The target was a putative hydrolase or acyltransferase of the alpha/beta superfamily, from Gammaproteobacteria.

Target sequence: MLADHGRSQKPNPMKTKLYLIPGTLCNARLWTELAPYLSDYELEHLPIPSGAAPEHLVEHLASALPSHKSVLVGFSLGAYLAALLTVRYPEKVAALMLVSNSPCPLSAQEQVSRQYSLQLITEFGYKGISQKKAEALVDSAKLSPDALQYIVNIIRQMDAELGEDTLKAQLGVTSERRDLKDELLKLTLPLCFVYSEQDPLINTHWMQHFMQSSQKRHQPSSPVVFHAVAGSGHMLPLEQPALLSRYIKQWLGEI

Starting minibinder: MLTEEEIEEIVEELQETYEEFVSNNGFDPEENKEIFMELLIEYFSDQFGEDDLLVIISRLFKKL

Computed backbone of the complex, before any changes:
């Protein structure tokens, strides 16, 4: 209740604003379970622009940010793009959290799998993400049947709402990822990684190497924070919203 | 649910898709069969009954 209870009509203090950048075939539904845990924050969903050329995506995302520094939380592809935005425009970013992404090139196996998938879509059409494919994005063994199906339904609904053209464009972006290790190590702003060691899309060797390098190079400024989550797959905002919110709050309380 | 003719047509189309992919990327066709089969199962699992999909995959594997 923001009405005057015997006081003047002063503006409320601004909440800390978080810009949330989603992953491949994700829209604002990705944050549905996380948002109630972050009621003390202003949350702005920052969609990946449709129709922008890959080399201009970061320009479009950066143009959506205000003139003052912003706190970015990126998930999966959105984490990679947030990292790329930050290394290019560090003056626009106050703090960066990367969820479920190791900002490096796809593995050879991931590249082959993406090419086969595109070939199948080209030849036979896109019918949406299958139940089996959606289940593979989460830690099915750690979820009750009802929880699993709830998350799968959200994944499939986002896929249906965004569609084939979005998928093809975003898969194209991921195929051109480069290794951001050295550029991220030069950042002096707060940086946090949150990921699951059971996430098949995380390059754990890259993460370990980055962690070791950050300890040698970032100690005098702002230490890089790492949270390796157990019992989860790729979809942390849906699988572990309470835990993710706790890490966000902890991290923002320390910066 | 699928006729024999429909199954054979799908198998032939999948074989051509695989051969085109392997040729375009210079991959060893034997080394990529299992990845392709896993992707086919994921792609088609909502579209075909389990029995039809099993027949398709089995015939395709023998042809590749």
């Amino acid at each position: 209740m923001l009405a005057d209870h015997g006081r003047s009509q002063k503006p409320n203090p601004m909440k800390t604003k978080l810009y949330l950048i989603p992953g491949t075939l994700c829209n604002a539904r990705l944050w549905t379970e996380l948002a109630p845990y972050l009621s003390d924050y202003e949350l702005e969903h920052l969609p990946i622009p449709s129709g922008a050329a890959p080399e201009h995506l970061v320009e479009h995302l950066a143009s959506a940010l205000p003139s003052h520094k912003s706190v970015l939380v990126g998930f999966s592809l959105g984490a990679y793009l947030a990292a790329l935005l930050t290394v290019r425009y560090p003056e626009k970013v106050a703090a960066l959290m990367l969820v479920s992404n190791s900002p490096c090139p796809l593995s050879a196996q991931e590249q082959v799998s993406r090419q086969y998938s595109l070939q199948l879509i080209t030849e036979f059409g896109y019918k949406g993400i299958s139940q089996k494919k959606a289940e593979a994005l989460v830690d099915s063994a750690k979820l009750s049947p009802d929880a699993l199906q709830y998350i799968v339904n959200i994944i499939r609904q986002m896929d249906a709402e965004l569609g084939e053209d979005t998928l093809k464009a975003q898969l194209g972006v991921t195929s051109e990822r480069r290794d951001l290790k050295d550029e991220l190590l030069k950042l002096t702003l707060p940086l946090c990684f949150v990921y699951s060691e059971q996430d098949p899309l995380i390059n754990t060797h890259w993460m370990q190497h980055f962690m070791q390098s950050s300890q040698k190079r970032h100690q005098p400024s702002s230490p890089v924070v790492f949270h390796a989550v157990a019992g989860s797959g790729h979809m942390l905002p849906l699988e572990q919203p309470a835990l993710l919110s706790r890490y966000i709050k902890q991290w923002l309380g320390e910066i | 649910m699928l006729t024999e003719e429909e199954i054979e047509e799908i198998v032939e189309e999948l074989q051509e898709t695989y051969e085109e992919f392997v040729s375009n990327n210079g991959f060893d066709p034997e080394e990529n069969k299992e990845i392709f089969m896993e992707l086919l199962i994921e792609y088609f699992s909502d579209q075909f009954g389990e029995d039809d999909l099993l027949v398709i995959i089995s015939r395709l594997f023998k042809k590749l």

All structures and binding effects were predicted by computation, and none was measured experimentally.

Candidate 1 carried Y43I, in binder helix 2, where the tyrosine touched target L120 and F124 and hydrogen-bonded to the G125 backbone. The predicted interface was far less stable than that of the starting design, which remained the reference. I43 reached only target S117 and L120, suggesting that a short, branched side chain filled this site less well than an aromatic ring.

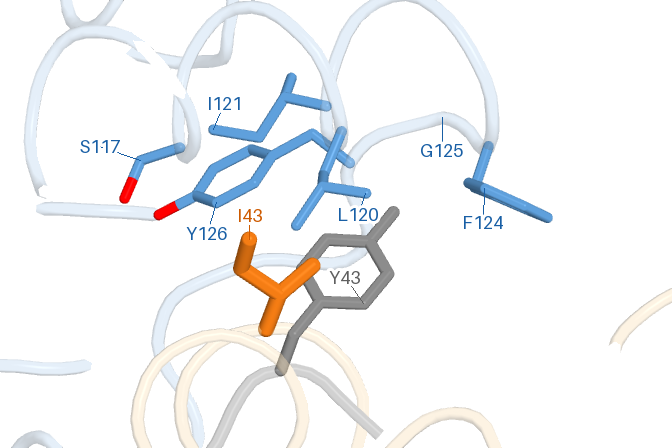
Y43I near target L120, F124 and G125, with the old side chain gray, the new one orange and target residues blue. Only one of the repeated predictions is pictured each time, with dashes for its possible hydrogen bonds; a bond that most other predictions lack is treated as absent in the text.

Candidate 2 made L14Y in helix 1, replacing a leucine that rested against target F124. It showed a large loss in predicted affinity. Y14 still met F124, but binder Y43 lost L120 and F124, so the bulkier ring may have crowded its neighbor.

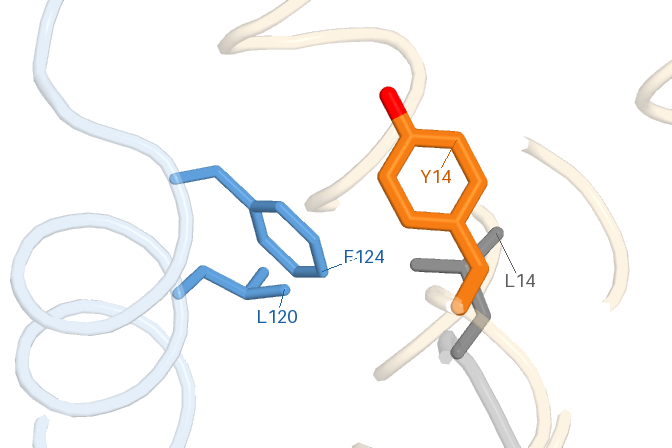
L14Y beside target L120 and F124.

Candidate 3 introduced F44Y at a helix 2 residue that also contacted target F124. This variant was predicted to bind less strongly. Y44 hydrogen-bonded to the backbone of target L120 and G125, while binder Y43 lost its hold on L120, F124 and G125. The added hydroxyl apparently gained its bonds at the expense of the adjacent ring.

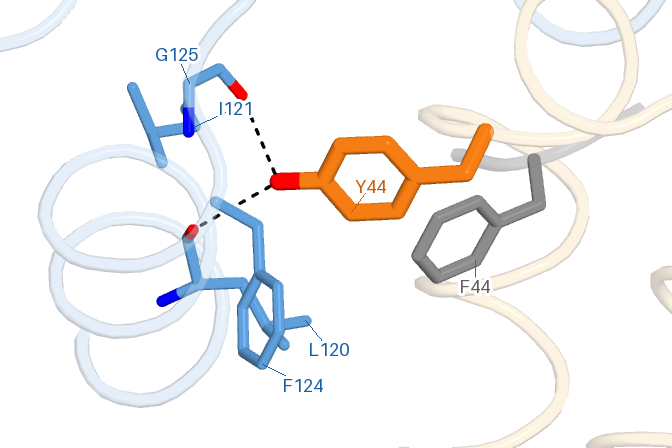
F44Y with target L120, F124 and G125.

Candidate 4 carried F36D, removing a helix 2 ring that lay against target Y116 and L120. Predicted affinity was essentially unaltered, and the edit was not kept. D36 touched only Y116, which binder L40 now also reached. Tolerance of so drastic a change suggested that the ring contributed little.

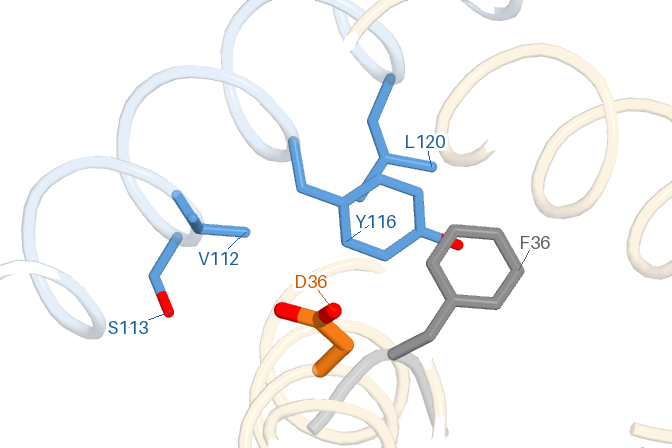
F36D near target Y116 and L120.

Candidate 5 combined E13R+Y43F. E13, in helix 1, touched target F124, and Y43 contacted L120, F124 and the G125 backbone. The pair made the modelled binder stickier toward the target and became the reference. R13 retained F124 and added a salt bridge and a backbone hydrogen bond with target E123, while F43 settled against L120 and I121. Charge complementarity and a fully nonpolar ring were both plausible contributors, but this candidate could not separate them.

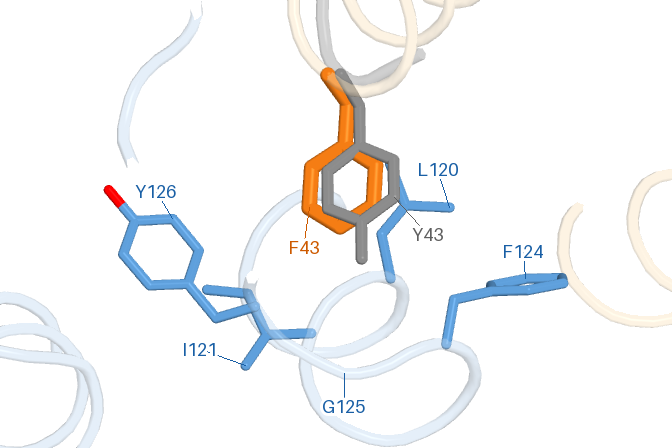
Y43F among target L120, I121, F124 and G125.

Candidate 6 made R13S, replacing the arginine that engaged target E123 and F124. The computed interface was less stable than the reference. S13 hydrogen-bonded to E123, but the salt bridge and F124 contact were gone, suggesting that arginine's charge and reach both helped.

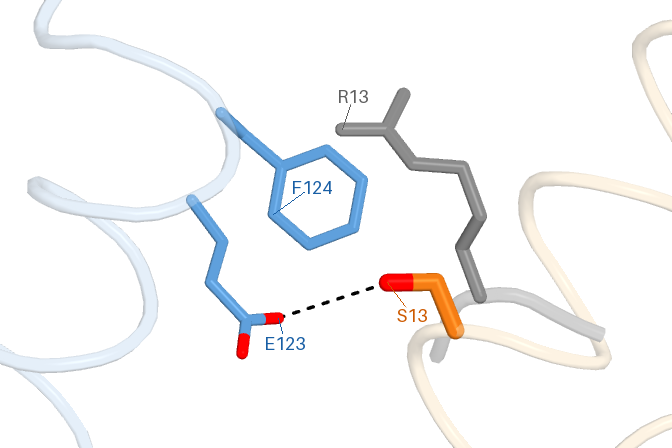
R13S beside target E123 and F124.

Candidate 7 introduced D46Q in helix 2. The aspartate touched target S130, hydrogen-bonded to the Q131 backbone and formed a salt bridge with R156. Predicted affinity fell sharply. Q46 kept S130 but offered R156 only a neutral hydrogen bond and lost Q131. The site probably favored a short, negatively charged side chain.

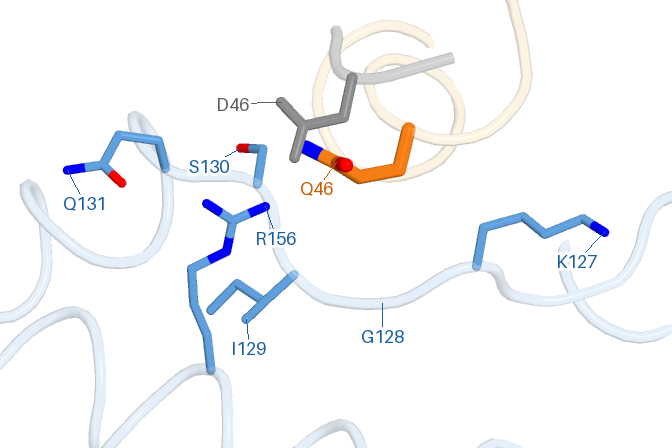
D46Q with target S130, Q131 and R156.

Candidate 8 paired E20Q+D46L. E20, in helix 1, only grazed target Q119, whereas D46 bonded to Q131 and R156. The variant was expected to bind far less strongly. Q20 remained marginal, and L46 lay along target K127, G128 and S130 without either polar bond. Position 46 was the likelier cause, although the edits were not separated.

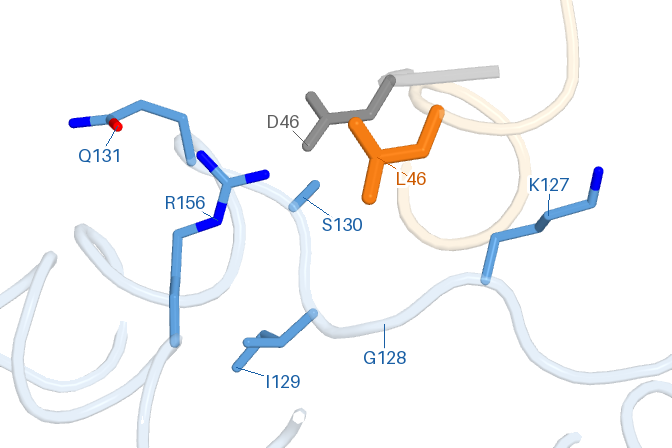
D46L near target K127, G128, S130 and R156.

Candidate 9 carried R13Y, again replacing the partner of target E123 and F124. Predicted affinity was severely compromised. Y13 touched both residues and hydrogen-bonded to target Q119, but the binder shifted, with its L14 losing F124 and its F21 losing Q115 and Q119. A rigid, neutral ring appeared to be a poor substitute for a flexible cation.

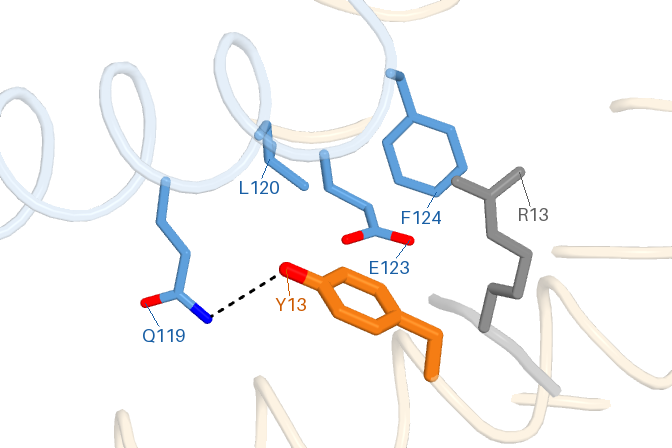
R13Y with target Q119, E123 and F124.

Candidate 10 combined S45D+D46N in helix 2. S45 hydrogen-bonded to target S130 and touched K132, beside the D46 salt bridge to R156. The modelled binder became much less sticky. D45 held S130 but not K132, and N46 bonded to the backbone of target K127 and G128 instead of Q131 and R156. An acid placed one position earlier apparently could not replace D46.

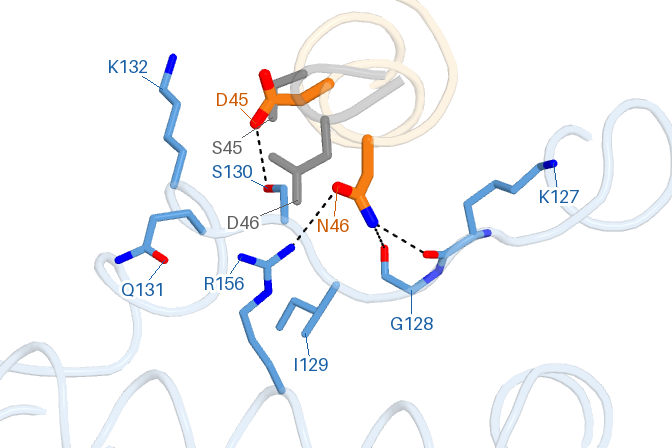
S45D+D46N near target K127, G128, S130, K132 and R156.

Candidate 11 paired L14Y+Q47E, at residues contacting target F124 and K127, respectively. The predicted interface was less stable. Both contacts persisted, but E47 formed no salt bridge with K127, and binder F43 lost L120. This resembled the disturbance in candidate 2 and again pointed to crowding by Y14.

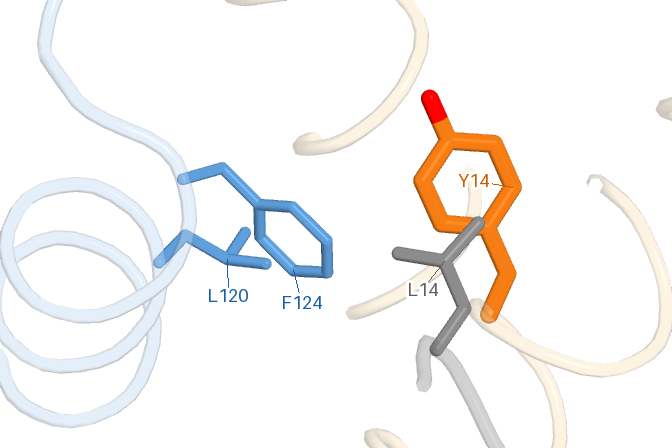
L14Y next to target L120 and F124.

Candidate 12 made E19F+Q47A. E19, in helix 1, had no consistent target contact, and Q47 touched K127. The result was a large loss in computed affinity. F19 likewise found no steady partner and A47 still touched K127, so the contacts did not explain the loss.

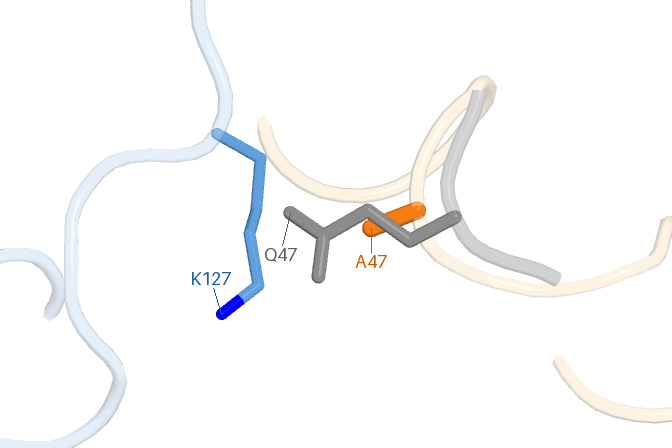
Q47A beside target K127.

Candidate 13 introduced F27L in the loop between helices 1 and 2, where the phenylalanine touched target V112. The variant was predicted to bind more strongly and became the reference. L27 contacted A108, Q109 and V112, while binder E31 and N32 gained hydrogen bonds to target Q109 and Y116, respectively. The smaller side chain may have let this end of the binder seat more closely.

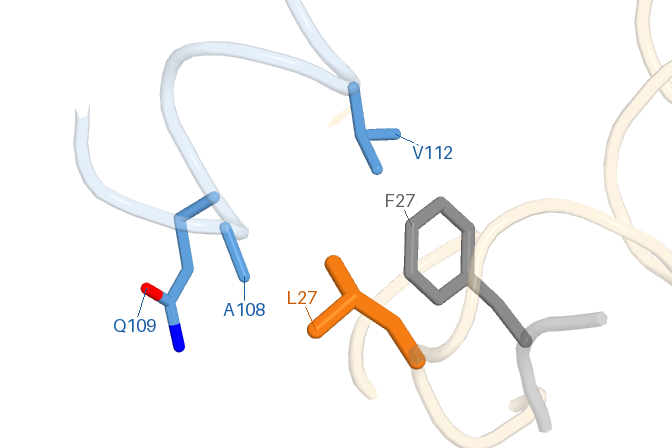
F27L with target A108, Q109 and V112, the old binder laid onto the new pose.

Candidate 14 combined L27Q+D46E, altering the leucine against target A108, Q109 and V112 and the aspartate bonded to Q131 and R156. Predicted affinity was heavily compromised. E46 preserved the aspartate's contacts, whereas Q27 kept only V112 and binder E31 lost its bond to Q109. The polar loop residue was the more visible liability, but a cost from the longer acid could not be excluded.

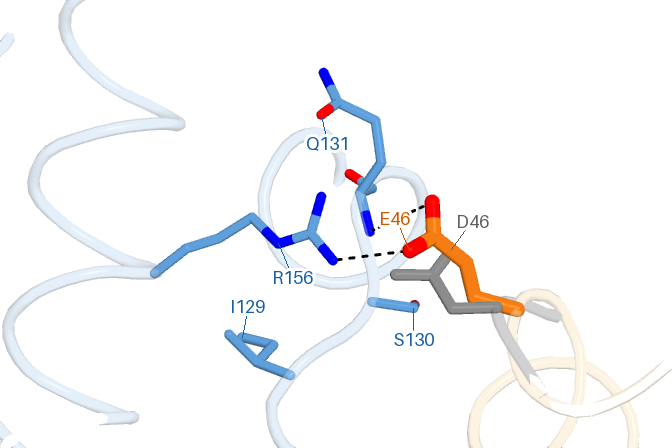
D46E with target S130, Q131 and R156.

Candidate 15 carried T17I in helix 1, where the threonine touched target Q119. The edit made the modelled binder stickier and entered the reference. I17 contacted Q119, L120 and E123, with no contact changes elsewhere. The larger nonpolar side chain probably covered more of the target helix without displacing its neighbors.

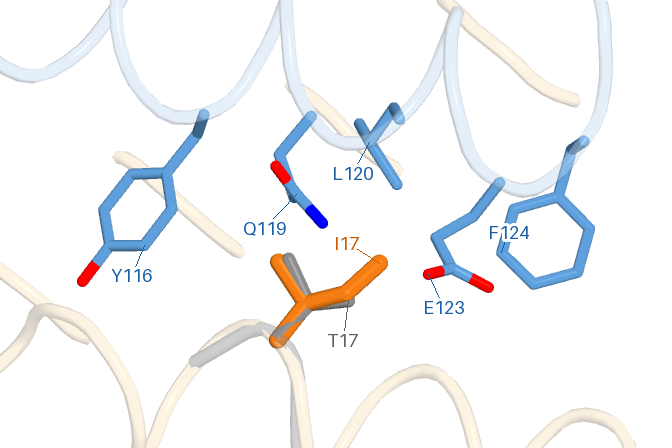
T17I near target Q119, L120 and E123.

Candidate 16 paired N25F+F44Y. N25, in the loop, touched target V112, and F44 touched F124. The predicted interface was far less stable. F25 moved to target Q115, and Y44 again bonded to the L120 and G125 backbone, while binder R13 lost its backbone bond to E123, I17 lost L120 and L27 lost A108. F44Y had been unfavorable alone and probably contributed; the share of N25F was unresolved.

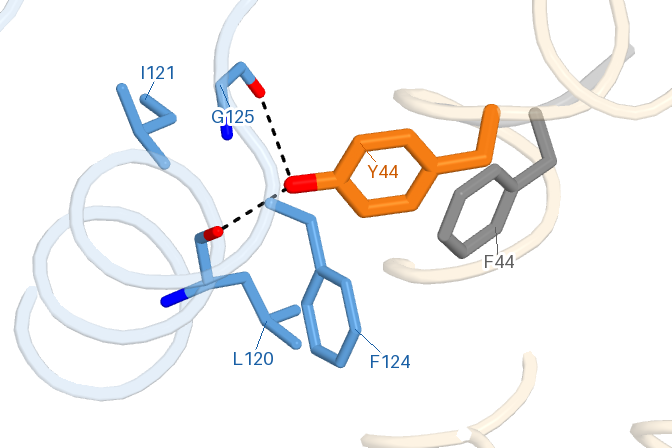
F44Y beside target L120, F124 and G125.

The best design was candidate 15, carrying E13R+T17I+F27L+Y43F. Its interface was modelled with confidence, and its predicted binding was far better than that of the starting design.

Final sequence: MLTEEEIEEIVERLQEIYEEFVSNNGLDPEENKEIFMELLIEFFSDQFGEDDLLVIISRLFKKL

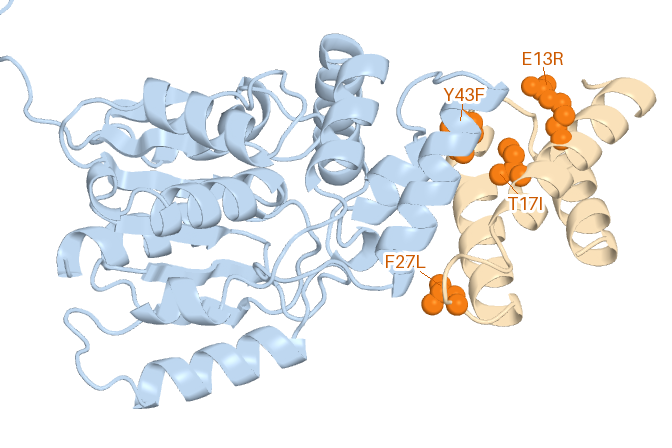
The final complex, with the target pale blue, the binder pale orange and side chains that differ from the start as orange spheres.

Overall, the predictions favored a nonpolar binder surface around target L120, I121 and F124, formed by leucine at 14, isoleucine at 17 and phenylalanine at 43 and 44. They also favored two charged anchors: arginine at 13 facing target E123, and aspartate at 46 facing R156 and the Q131 backbone. In the loop, leucine at 27 suited target A108, Q109 and V112. Binder F21, against Q115, Y116 and Q119, and E42, paired with K133, also lined the interface but were never varied, while position 36 tolerated loss of its ring.

The predictions disfavored tyrosine at 14 or 44, isoleucine at 43, serine or tyrosine at 13, and every tested variant with a neutral residue at 46. Around target F124, extra bulk or new hydrogen bonds did not pay when they displaced neighboring contacts.